# A minibinder against a folate pathway pyrophosphokinase

The target is 2-amino-4-hydroxy-6-hydroxymethyldihydropteridine pyrophosphokinase from Chlorobiaceae, an enzyme of folate biosynthesis. The site centres on a helix bearing aromatic and lysine side chains, flanked by the end of another helix on one side and a strand and loop on the other.

Target sequence: MEQIQEKHTAFIGVGSNIGDRAANLQRALDMLEELPQTSIGKISRIYHSEPFGSIEQEWFYNAVFQLLTTLSPHALLFFCKKIESHMGRPAEHLKWGPRIIDLDILLYDDAAYDRETLTIPHPEISNRKFVLLPLLDIDNPLHPVFGKTMAELLEACPDNSTIEPCGHMLQKHHGSTR

The binder has 67 residues and meets this surface with helix 1, helix 3 and its N-terminal loop.

Starting design: QKTIKIYDPYDKFFEYMQELLQSGEEDPDDVFEIFIEIVAKLGYSDEERRIFIQELRYIVDFHKKYQ

All structures here are predictions, and each verdict on binding is computed from them rather than measured. Every candidate is made from, and compared with, the best design so far, called the reference.

## Helix 1 and the rim of the site

The first candidate carries Y10E in helix 1, and predicted binding is essentially unchanged. The tyrosine lies against target H74, whereas the glutamate finds no lasting partner. That ring contact appears dispensable, and the starting design remains the reference.

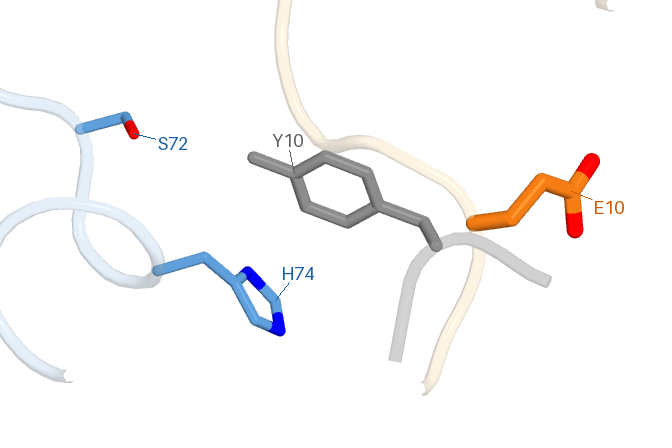
Y10E beside target S72 and H74, with the old side chain gray, the new one orange and target residues blue. Throughout, dashed lines are the polar contacts of just the one model drawn; some don't hold up in repeat predictions, and the text doesn't count them.

Pairing I4V in the binder's loop with Y58N in helix 3 gives a large predicted loss. Binder I4 only grazes target A111, A112 and Y113, so valine has little to give up. Y58 rests on target P36, Q37 and L71; asparagine keeps a hydrogen bond to Q37 but packs only against P36. The reduced nonpolar cover is the likelier cause, although the edits are not separated. Neither is kept.

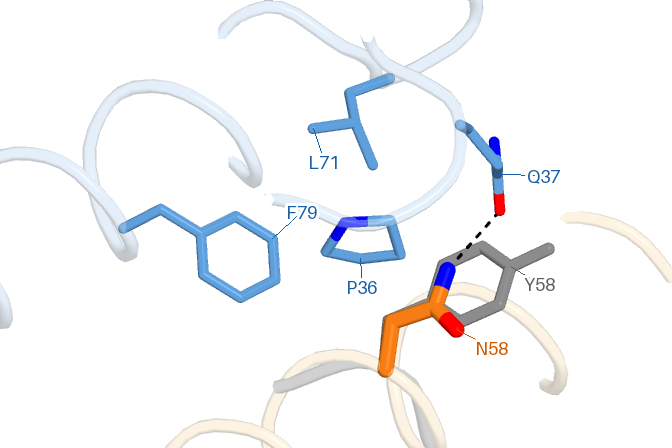
Y58N with target P36, Q37, L71 and F79.

With F14M in helix 1 and Q67V at the C-terminus, the design is a poorer predicted binder. Methionine retains the phenylalanine's contact with target H74 and adds A75, while V67 just brushes target K82. Elsewhere, binder D11 trades its hydrogen bond to target T117 for one to Y113, and binder Q22 loses its bond to target S85. Position 14 may prefer a rigid ring to a flexible chain, but the contacts give no clear answer, and the pair is dropped.

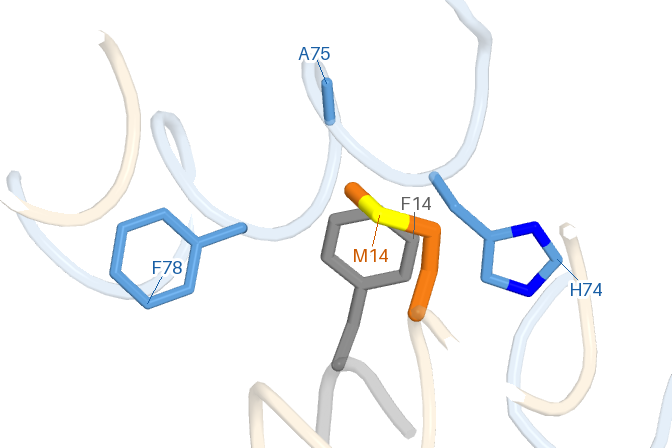
F14M near target H74, A75 and F78.

E15R, alone in helix 1, brings a predicted gain. Arginine still lies against target T117 and adds a salt bridge to target E116. Replacing an acid with a base beside that carboxylate plausibly explains the benefit. The pose also shifts, bringing binder I6 onto target P73 and Y108, while binder K12 gives up its own bridge to E116. This candidate becomes the reference.

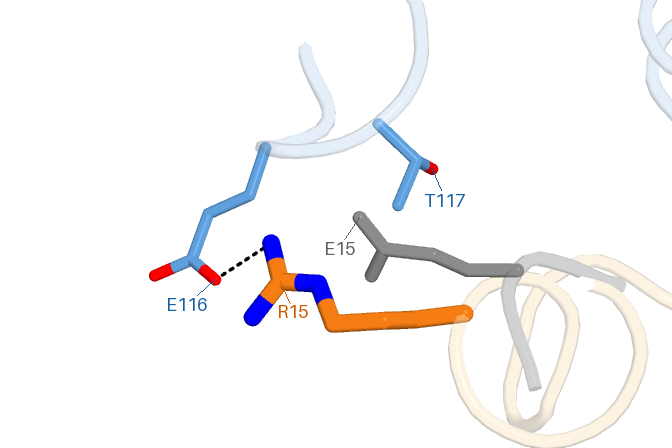
E15R alongside target E116 and T117.

## Polar contacts along helix 3

The next candidate combines H63Q and Y66E and is predicted to bind far more weakly. In the reference, binder H63 packs and hydrogen-bonds with target K82, and binder Y66 lies against target M31 and H86 while bonding to E34. The variant cannot be placed reliably, so its contacts are unknown. A glutamate at 66 would remove the ring and put negative charge near E34, though H63Q may also contribute. Both edits are discarded.

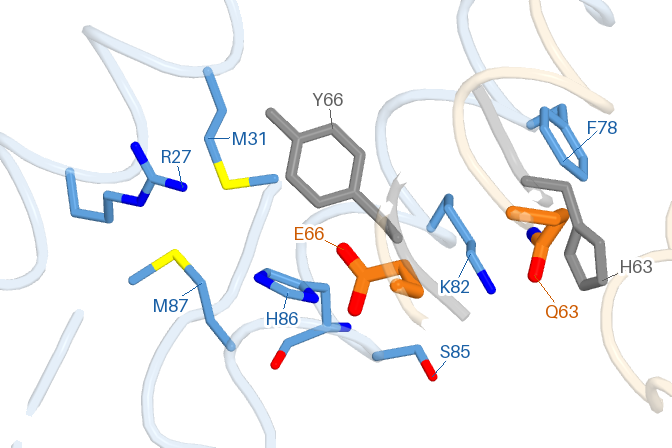
Y66E and H63Q, superimposed on the reference pose, with target M31, K82, S85 and H86 among the surrounding residues.

E55A is computed to be strongly unfavorable. Binder E55 hydrogen-bonds to the backbone and side chain of target S72 and packs against L71 and A75. Alanine's methyl group cannot make those bonds, and no dependable binding mode emerges. Because this edit stands alone, the loss belongs to position 55, which probably anchors helix 3. The glutamate stays.

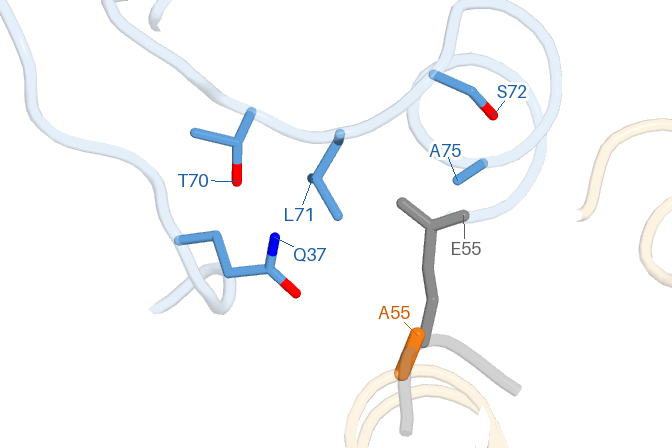
E55A facing target L71, S72 and A75.

## The N-terminal loop and the central face

Y7I in the loop and D11E in helix 1 together leave the modelled interface about as good as before. Isoleucine loses the tyrosine's contact with the target's I4. The longer acid at 11 reaches the backbone of target E116 and T117 with hydrogen bonds, but loses the salt bridge to R115 and approaches the negative charge of E116. These effects may cancel, and the reference is unchanged.

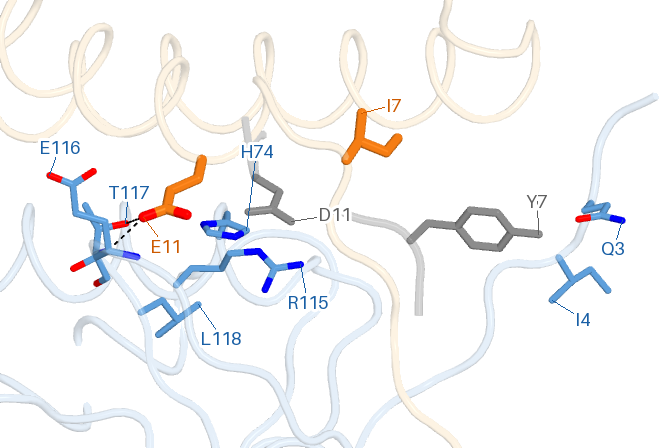
D11E and Y7I with target I4, H74, R115, E116 and T117.

When Y10K is combined with F62L in helix 3, the modelled interface deteriorates sharply. In the reference, binder Y10 touches target A75, and F62 sits among target L35, F79, K82 and I83. The variant has no trustworthy placement and is set aside. Since Y10E was tolerated, suspicion falls on leucine underfilling that largely hydrophobic patch, but a positive charge at 10 could do harm of its own.

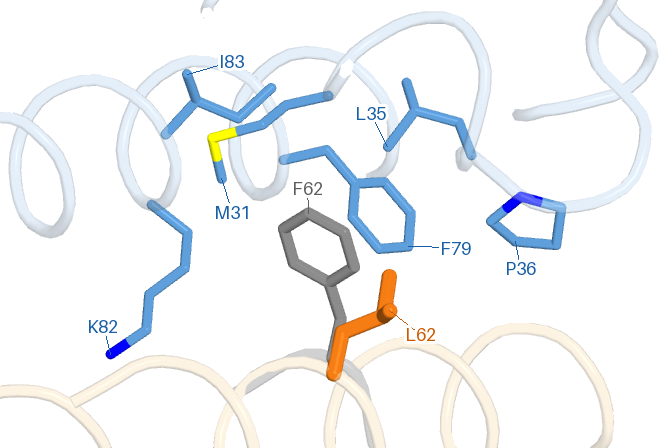
F62L, overlaid on the reference pose, amid target L35, F79, K82 and I83.

D8K with F62K makes a much poorer predicted binder. Binder D8, in the loop, nestles against target S72, P73, H74 and Y113, hydrogen-bonding to H74 and Y113. Lysine cannot accept hydrogen bonds as aspartate does, and at 62 it would bring charge into a greasy patch beside target K82. Either could explain why the complex no longer takes a well-defined shape, and neither is carried forward.

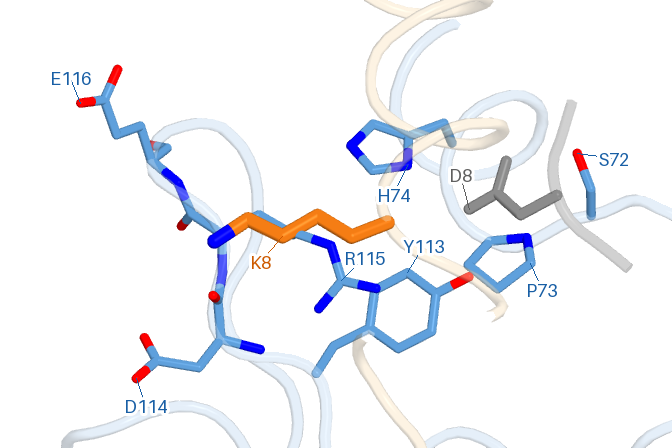
D8K, overlaid on the reference pose, near target S72, P73, H74 and Y113.

## The flanks of the two helices

L21E in helix 1 and I51T in helix 3 produce a predicted loss. Position 21 exchanges packing against target F78 for a salt bridge to K82 and a hydrogen bond to S85. Binder I51 rests on the target's I4 and Q5, whereas threonine scarcely reaches Q5, and the pose shifts. The new polar bonds may not repay the lost hydrophobic contact, so the reference stands.

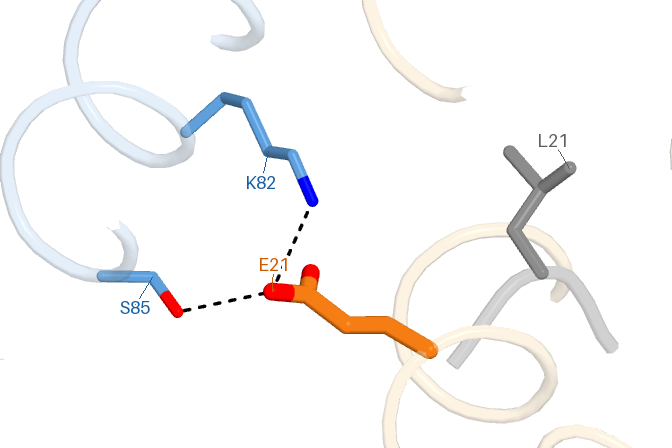
L21E with target K82 and S85, the old binder superimposed on the new pose.

For Y7A with Y58L, predicted binding holds level. Alanine gives up the contact with target I4, again at no evident cost. Leucine at 58 loses the hydrogen bond to target Q37 but still covers P36 and Q37, and binder Q54 picks up a bond to Q37. Set beside the asparagine candidate, this suggests that packing matters more at 58 than hydrogen bonding. The edits are not adopted.

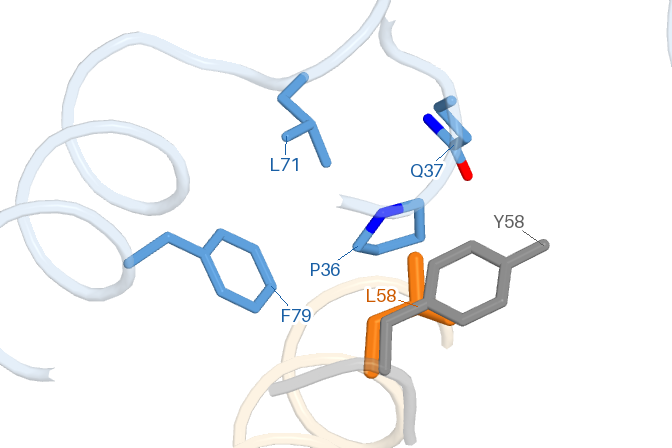
Y58L next to target P36, Q37, L71 and F79.

## Around target H74 and F78

F14W in helix 1 comes with I59F in helix 3, and the modelled interface improves. Tryptophan keeps target H74 and F78 and adds A75, while letting go of L77, K81 and T117. Phenylalanine at 59 keeps target F78 and F79 and trades A75 for K82. The pose shifts, and binder D11 regains hydrogen bonds to target H74 and T117. Larger aromatics from both helices may fit around F78 more snugly, though neither edit can be credited alone. Both enter the reference.

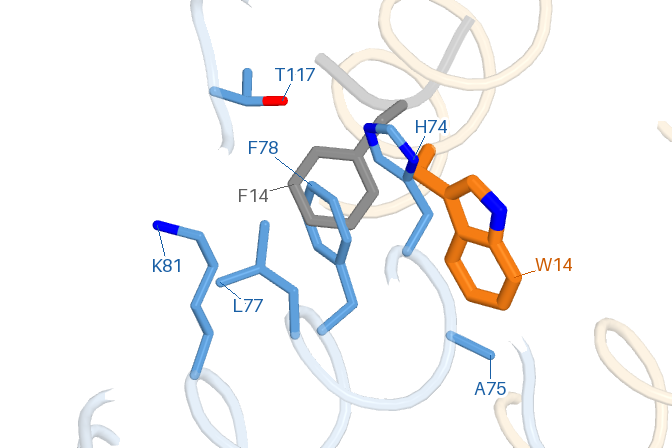
F14W with target H74, A75, L77, F78, K81 and T117.

The candidate carrying D11E and Q18W, both in helix 1, is predicted to bind more tightly. Where glutamine meets only target F78, tryptophan spreads over F78, K81, K82 and S85; an indole suits both a neighbouring ring and the aliphatic stems of lysines. Binder E11 forms a salt bridge with target R115, keeps the bond to T117 and no longer sits close to E116. D11E was earlier part of a neutral pair, which hints at W18, but its contacts differ here and it may contribute. This is the new reference.

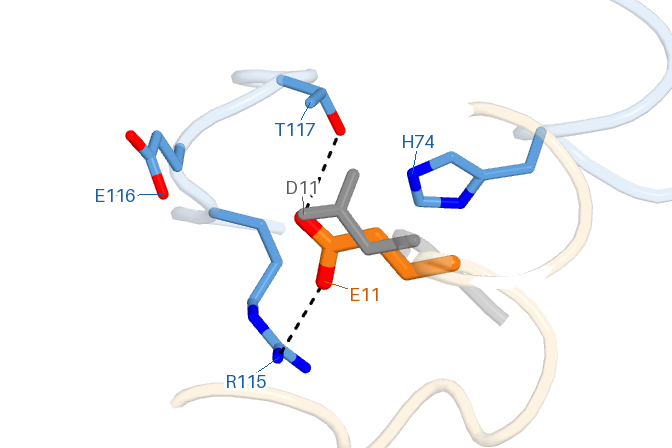
D11E among target H74, R115, E116 and T117.

## Helix 3 against target M31 to Q37

Y58L together with Y66H makes no appreciable difference to predicted binding. Leucine again covers target P36 and Q37. Histidine reproduces the tyrosine's packing against target M31 and H86, its hydrogen bond to E34 and the backbone bonds to K82 and H86. A smaller ring that can donate a hydrogen bond seems sufficient, but the reference keeps its tyrosines.

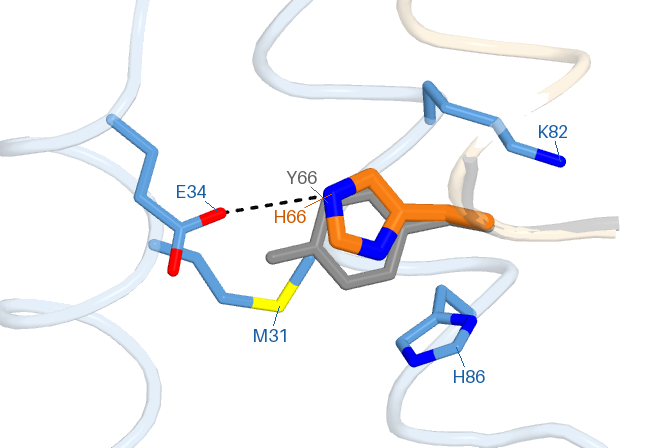
Y66H beside target M31, E34, K82 and H86.

Y58L by itself is computed to be neutral. Packing against target P36 and Q37 persists, and binder Q54 gains a hydrogen bond to Q37 as binder D8 loses one to target H74. In isolation, the edit indicates that position 58 needs no aromatic ring. It offers no advantage either, and Y58 is retained.

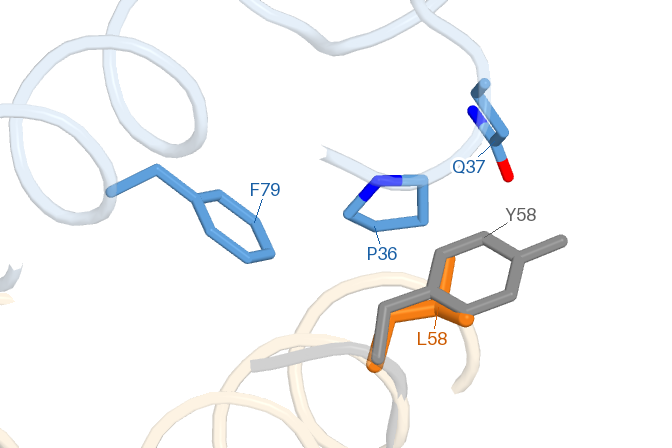
Y58L with target P36, Q37 and F79.

## The interface as a whole

The best design carries D11E, F14W, E15R, Q18W and I59F. It is a far better predicted binder than the starting design, and its interface is modelled with confidence.

Final sequence: QKTIKIYDPYEKFWRYMWELLQSGEEDPDDVFEIFIEIVAKLGYSDEERRIFIQELRYFVDFHKKYQ

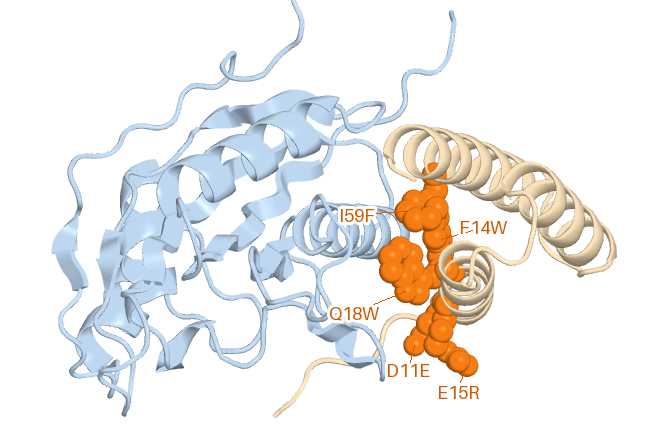
The final complex, with the target pale blue, the binder pale orange and side chains that differ from the start as orange spheres.

The predictions favor a broad aromatic surface over the target's central helix: binder W14, W18 and F59 around target F78, and F62 against target L35, F79, K82 and I83. That evidence comes from paired edits, so it supports the group more firmly than any one member.

Around this core, they favor matched polar groups. The clearest is binder E55 at target S72, accompanied by acids at 8 and 11 facing target H74 and R115. Arginine at 15 is favorable when introduced beside target E116, although that salt bridge is not a steady feature of the final model. Position 58 accepts tyrosine or leucine, position 66 accepts tyrosine or histidine, and the tyrosines at 7 and 10 appear dispensable.

Above all, the predictions argue against trimming E55 to alanine. With the caution due to paired edits, they also disfavor leucine or lysine at 62, methionine at 14, lysine at 8, a short polar residue at 58, and acids in place of the packing side chains at 21 and 66.